Student: The target is a 2,4'-dihydroxyacetophenone dioxygenase family protein from Streptomyces: MVPPEIAVAAMPDDDRVWVPQAPNVWFRPLMFNTVTGQWCNLLKVTASGIVSRHRHPGVVFGYVVKGKWHYYEHDWVAEAGHFVYEPPGEIHTLAVPPDCDEMITFFNINGAMAYVDENGVQTGYEDTFTKIDMCRAHYEKVGLGGGYVDQFIR

The starting design is a 91-residue minibinder: DRRRREDDEEERKLYKRLRLAFKYLVISFKILLKKLQELLDNGGGGDDDDYDDAVDKFKQALQSFINTAKLFNDVSKQLIKFLRRKRERRR

Computed backbone of the complex, before any changes:
């Protein structure tokens, strides 16, 4: 049996779809693959937003829809229209400059996120299943209903 | 000599990160002061929508400053760790 396709408005005119991840950081789920652990989302980060120091055990692909961001460990800047490939195992910190009001990037994440401290010791962990739980709790709280996330689960 | 070259390169990267983090801290603080002034300008009366917008903009600027302060702290911790390692080698 083939799982059903997904075709959705990625950024509908309803701010409730954005799930808080960290201060100035939200994600909008697009697909959770419960067989492989892969997931896709848009990440919205407003001025000075930071995705704290972390490692991905798998490959990450990105496409920048709007704005700009960089990893402060690297010299390159990702801007609207850019494709980003991130090899597994790299430790990095995503930052949006204070003079960029908002960035939105599509990410295809093929493994978990492990937050790490300055010594590389794991301090937090997120994967497809923890992200589904986050969505369910948020959507229940904001009135979309906890089952709203089910349309993205494969 | 290879170790010295590696230490010099790591030190350069850490200083670059520290200067960038400090730049972000300064920019976000300037924006925070601007939004504070705008909030104060609207706090004495006027349109409720303008006041609510000024409150929202101030809250956003404050969170931005907090984030850049956290970034600066994280980079400072990395620098302190590097300097401790460098000192331990000299003993």
């Amino acid at each position: 049996m083939v799982p059903p396709e997904i075709a959705v408005a990625a950024m509908p005119d309803d701010d409730r779809v954005w799930v808080p991840q960290a201060p100035n950081v939200w994600f909008r789920p697009l697909m959770f693959n419960t067989v492989t652990g892969q997931w896709c989302n848009l990440l919205k980060v407003t001025a000075s937003g930071i995705v704290s120091r972390h490692r991905h055990p798998g490959v990450v692909f990105g496409y920048v829809v709007k704005g700009k961001w960089h990893y402060y460990e690297h010299d390159w800047v990702a801007e609207a229209g850019h494709f980003v490939y991130e090899p597994p195992g790299e430790i990095h910190t995503l930052a949006v400059p204070p003079d960029c009001d908002e960035m939105i990037t599509f990410f295809n994440i093929n493994g978990a996120m492990a937050y790490v401290d300055e010594n590389g010791v794991q301090t937090g962990y997120e994967d497809t299943f923890t992200k589904i739980d986050m969505c369910r709790a948020h959507y229940e709280k904001v009135g979309l209903g906890g089952g709203y996330v089910d349309q993205f689960i494969r | 000599d290879r170790r010295r070259r590696e230490d010099d390169e790591e030190e350069r990267k850490l200083y670059k990160r520290l200067r960038l983090a400090f730049k972000y801290l300064v920019i976000s603080f300037k924006i925070l002061l601007k939004k504070l002034q705008e909030l104060l300008d609207n706090g004495g009366g006027g349109d409720d929508d303008d006041y609510d917008d000024a409150v929202d903009k101030f809250k956003q600027a404050l969170q931005s400053f907090i984030n850049t302060a956290k970034l600066f702290n994280d980079v400072s911790k990395q620098l302190i760790k590097f300097l401790r390692r460098k000192r331990e080698r000299r003993r």

Where do they meet?

Tutor: Mostly at target loops. Binder helix 1 lies against the target's H70, Y72, acidic E73 and D75, and prolines P97 and P98. Helix 2 meets target residues including A47, S48 and I50. All structures and binding effects here are computed predictions, not experimental findings.

Student: The first round makes the binder replacements S28A/L71F. S28 touches target P98, and L71 rests on target I50 and Y72. What happens?

Tutor: Predicted binding is improved, so this becomes the baseline, the design to build on and compare against. The binder shifts, with A28 still on target P98 and F71 against target H70 and Y72. Binder R17 gains a hydrogen bond to the target's Y72 backbone, though K16 loses its salt bridge to target D75. Packing between rings may help, but the two replacements cannot be judged separately.

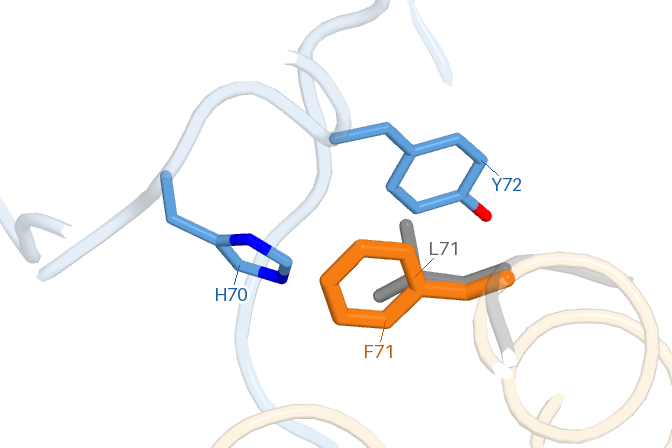
L71F beside target H70 and Y72, with the old binder laid onto the new pose, the old side chain gray, the new one orange and target residues blue. Each close-up shows one of several predicted models, with close polar atoms joined by dashes; only those that persist from model to model count as bonds in the text.

Student: What about Y24L/F71L? Y24 lies on target H70, P97 and P98, and F71 on target H70 and Y72.

Tutor: Predicted binding is greatly reduced, and the baseline stays. No reliable pose emerges. Leucine is hydrophobic too, but one or both positions may need a broad, flat ring.

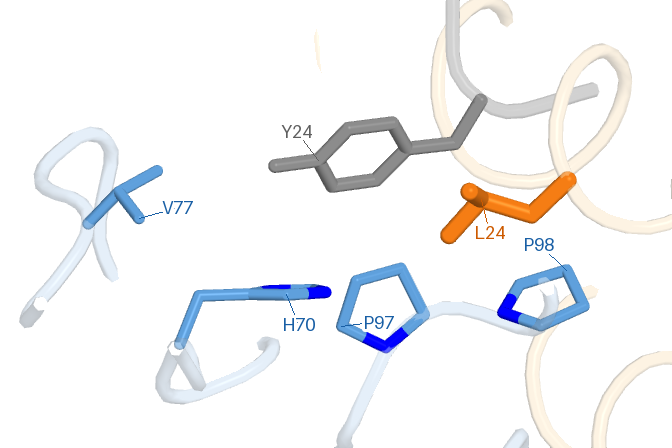
Y24L with target H70, V77, P97 and P98.

Student: In A28V/Q60N, A28 sits against target P98, while Q60 only grazes target A47 and S48. How does that fare?

Tutor: It sharply reduces predicted binding, so neither is kept. The binder cannot be placed with confidence. Branched valine might crowd the proline, and it suits helices less than alanine does, but Q60N could also be responsible.

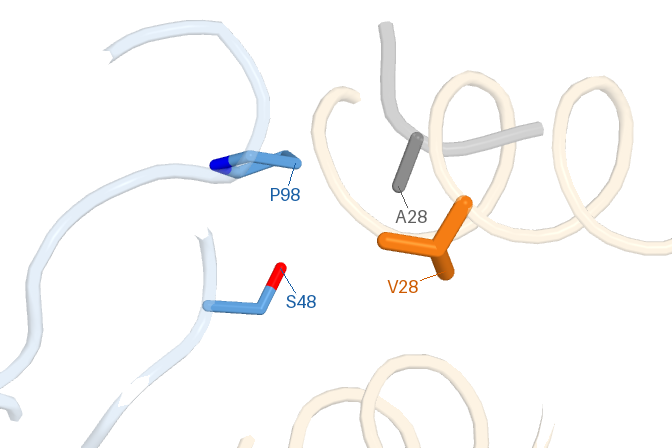
A28V with target S48 and P98.

Student: Y24F/Q60D changes the ring on target H70, P97 and P98, and the glutamine brushing target A47 and S48. And the result?

Tutor: Predicted binding is improved, and both enter the baseline. F24 keeps the same partners, suggesting the hydroxyl is dispensable. D60 hydrogen-bonds to target S48, and its carboxylate, a good acceptor, plausibly anchors helix 2 to that loop.

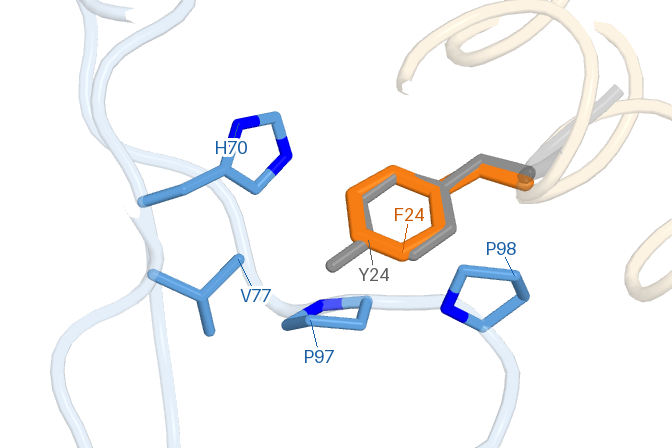
Y24F with target H70, V77, P97 and P98.

Student: And L20W/N67L? L20 touches target V77, while N67 hydrogen-bonds to the target's S48 backbone and touches its I50.

Tutor: Here predicted binding is greatly reduced, and the pair is dropped. The pose moves, putting W20 on target H70 and Y72, and L67 on target P23, N24 and S48. Tryptophan's bulk may displace the binder, and a leucine side chain cannot make asparagine's hydrogen bond.

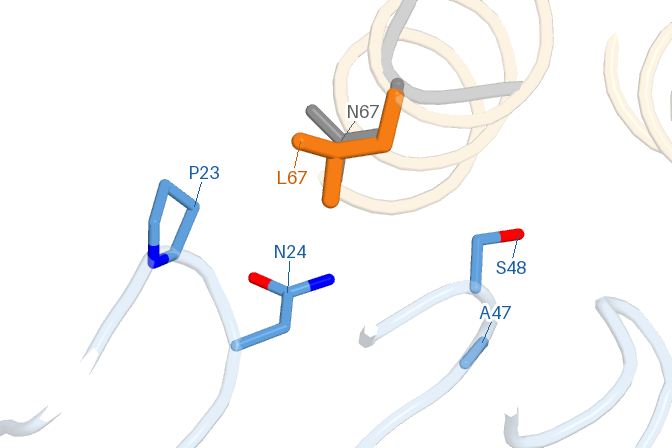
N67L with target P23, N24, A47 and S48, the old binder laid onto the new pose.

Student: Next is K16R/T68N. K16 leans on target D75, and T68 has no consistent partner.

Tutor: The pair improves predicted binding and is carried forward. R16 forms a salt bridge with target D75, while N68 just brushes target P98. Arginine's long reach and broad charged group offer the likelier explanation, though neither replacement is tested alone.

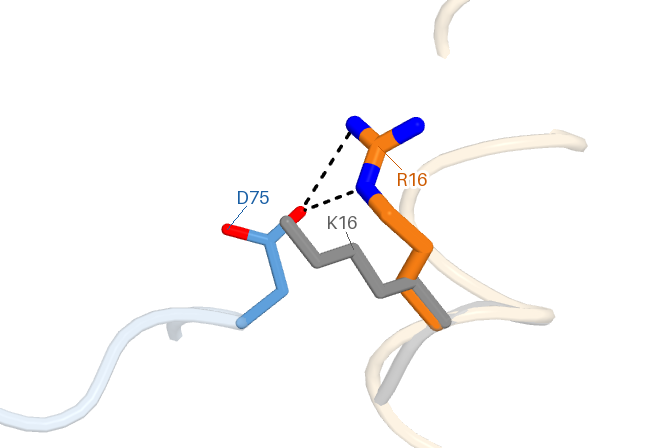
K16R with target D75.

Student: What of F29P/I31V? F29 makes no lasting target contact, and I31 touches target P98 and D99.

Tutor: Predicted binding is improved, giving a new baseline. V31 retains only target D99, P29 has no steady partner, and binder K35 gains a salt bridge to target D101. Proline usually disrupts helices, so a local adjustment might bring K35 into reach, but that is conjecture.

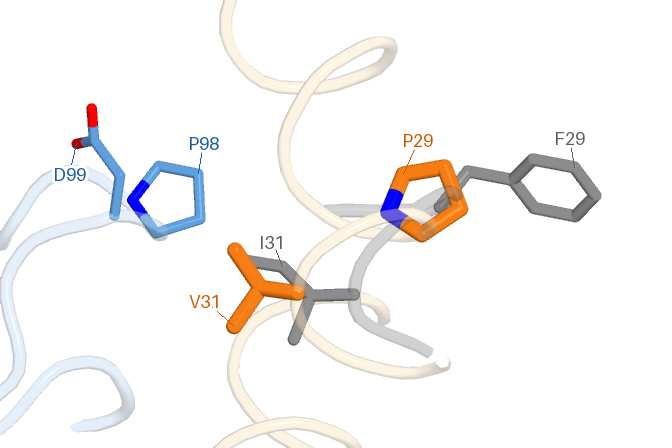
I31V and F29P with target P98 and D99.

Student: K35R/D74M replaces that lysine paired with target D101, and an aspartate with no regular target contact. Does it matter?

Tutor: Predicted binding is essentially unchanged, so the baseline stands. R35 preserves the salt bridge, suggesting either positive residue serves. M74 reaches target Y72 without evident benefit.

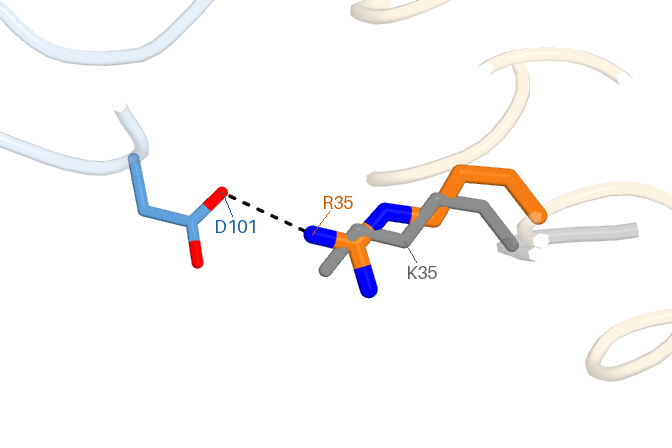
K35R with target D101.

Student: How about S76V/K81E? Neither helix 2 residue consistently touches the target in the baseline.

Tutor: That leaves predicted binding about the same, and neither is adopted. The new side chains also lack steady contacts, which probably explains why even a charge reversal is tolerated.

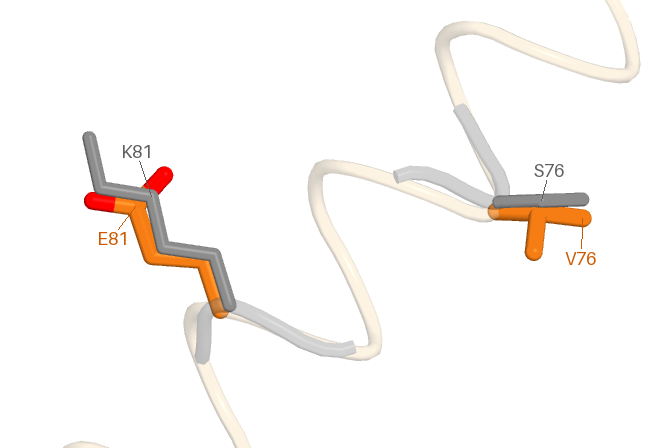
S76V and K81E, with no target residue close enough to draw.

Student: Then comes R16Q/N67I. R16 has its salt bridge to target D75, and N67 meets the target's S48 backbone and I50.

Tutor: Predicted binding is reduced, and the baseline holds. Q16 still touches target D75, and I67 lies against target S48 and I50, but the salt bridge and hydrogen bond are gone. Mere contact seems a poor substitute for one or both.

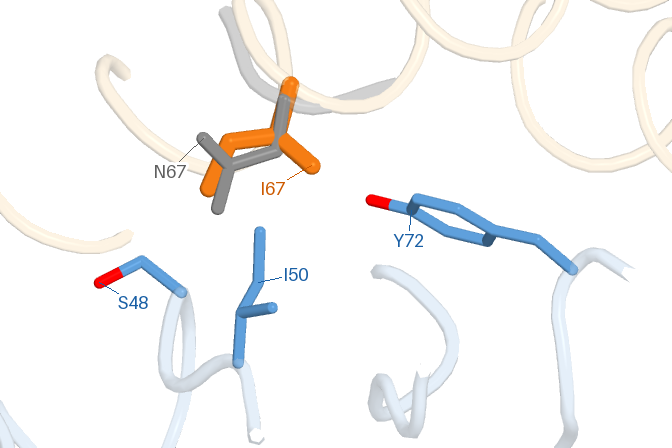
N67I with target S48, I50 and Y72.

Student: With R3Q/D74M, neither old residue has a steady target partner. What follows?

Tutor: Predicted binding is effectively unchanged, and the pair is set aside. Q3 finds no partner, while M74 again touches target Y72. Two rounds now suggest that this extra contact adds little.

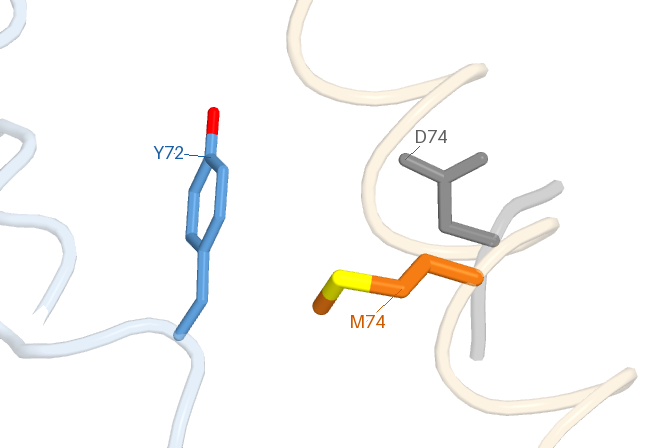
D74M with target Y72.

Student: And A28M/N67D? A28 rests on target P98, and N67 bonds to the target's S48 backbone beside its I50.

Tutor: This reduces predicted binding, so both are discarded. M28 still meets target P98, but binder V31 loses target D99, perhaps because methionine needs more room. D67 keeps target I50 and loses the hydrogen bond. Like leucine and isoleucine, aspartate has no side-chain donor, so asparagine's amide may be what matters.

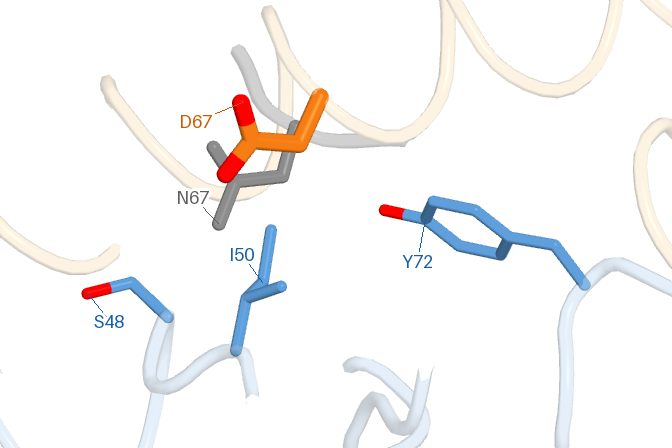
N67D with target S48, I50 and Y72.

Student: R16Y/R17Y replaces two arginines. R16 pairs with target D75, while R17 bonds to the target's Y72 backbone and lies along its E73, H74 and D75.

Tutor: Predicted binding is greatly reduced, leaving the baseline in place. There is no trustworthy pose to inspect, but removing two positive charges beside an acidic loop is a plausible cause.

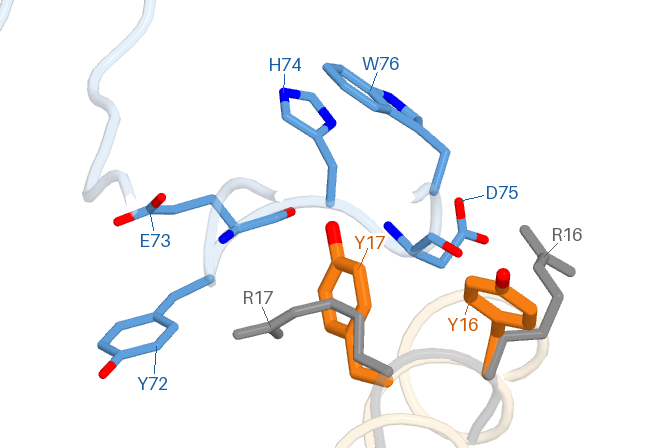
R17Y and R16Y with target Y72, E73, H74, D75 and W76, the variant laid onto the earlier design's pose.

Student: What about R17Y/F71Y? R17 holds that same target loop, and F71 sits on target H70 and Y72.

Tutor: Again predicted binding is strongly reduced, and neither is retained. Y17 follows the loop and bonds to the target's E73 backbone. Y71 keeps its partners and adds a bond to the target's Y72 backbone, while binder L20 loses target V77. These contacts hardly explain so large a drop. Losing R17's charge or burying a hydroxyl at position 71 may be costly.

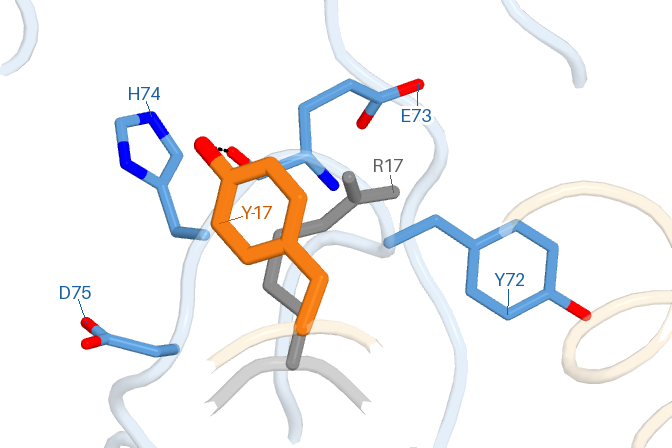
R17Y with target Y72, E73, H74 and D75.

Student: In F24Q/S64G, F24 covers target H70, P97 and P98, and S64 touches target A47 and S48, bonding to the former's backbone. How does it do?

Tutor: Predicted binding is reduced, so the baseline remains. Q24 keeps those partners and hydrogen-bonds to target H70, but G64 only skims target S48, and binder K35 loses its salt bridge. The missing ring, the missing serine hydroxyl and glycine's flexibility could each contribute.

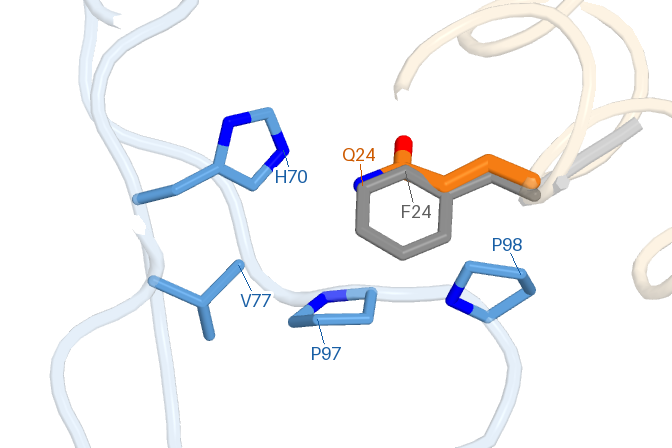
F24Q with target H70, V77, P97 and P98.

Student: Which design comes out best overall?

Tutor: The one carrying K16R/Y24F/S28A/F29P/I31V/Q60D/T68N/L71F, whose predicted binding is greatly improved over the start, with a confidently modelled interface: DRRRREDDEEERKLYRRLRLAFKFLVIAPKVLLKKLQELLDNGGGGDDDDYDDAVDKFKDALQSFINNAKFFNDVSKQLIKFLRRKRERRR

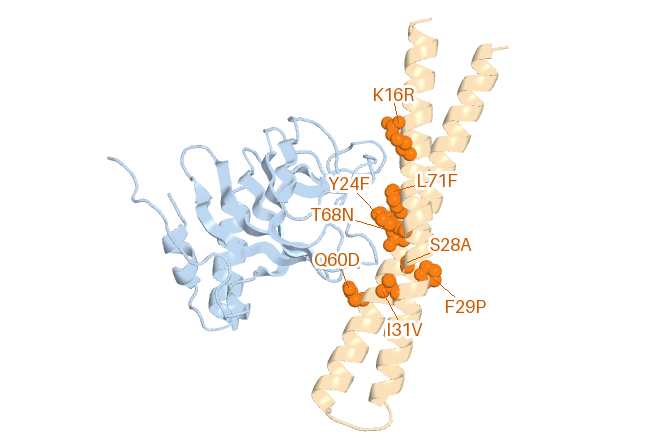
The whole final complex, with the target pale blue, the binder pale orange and side chains that differ from the start as orange spheres.

Student: So what does this target want from a binder?

Tutor: Replacements come in pairs, so individual preferences are inferences. On helix 1, the predictions favor positive charges: R16 and R17 at the target loop around D75, and lysine or arginine at 35 facing target D101. They favor aromatic F24 over target H70, P97 and P98, and small A28 against that P98, with binder L20, I27 and V31 packing alongside.

On helix 2, they favor F71 against target H70 and Y72, and short polar D60, S64 and N67 hydrogen-bonding to the target's T46 to S48 stretch.

They disfavor losing the rings or the arginines, adding bulk at binder positions 20 or 28, and removing the hydrogen-bond donors at 64 or 67.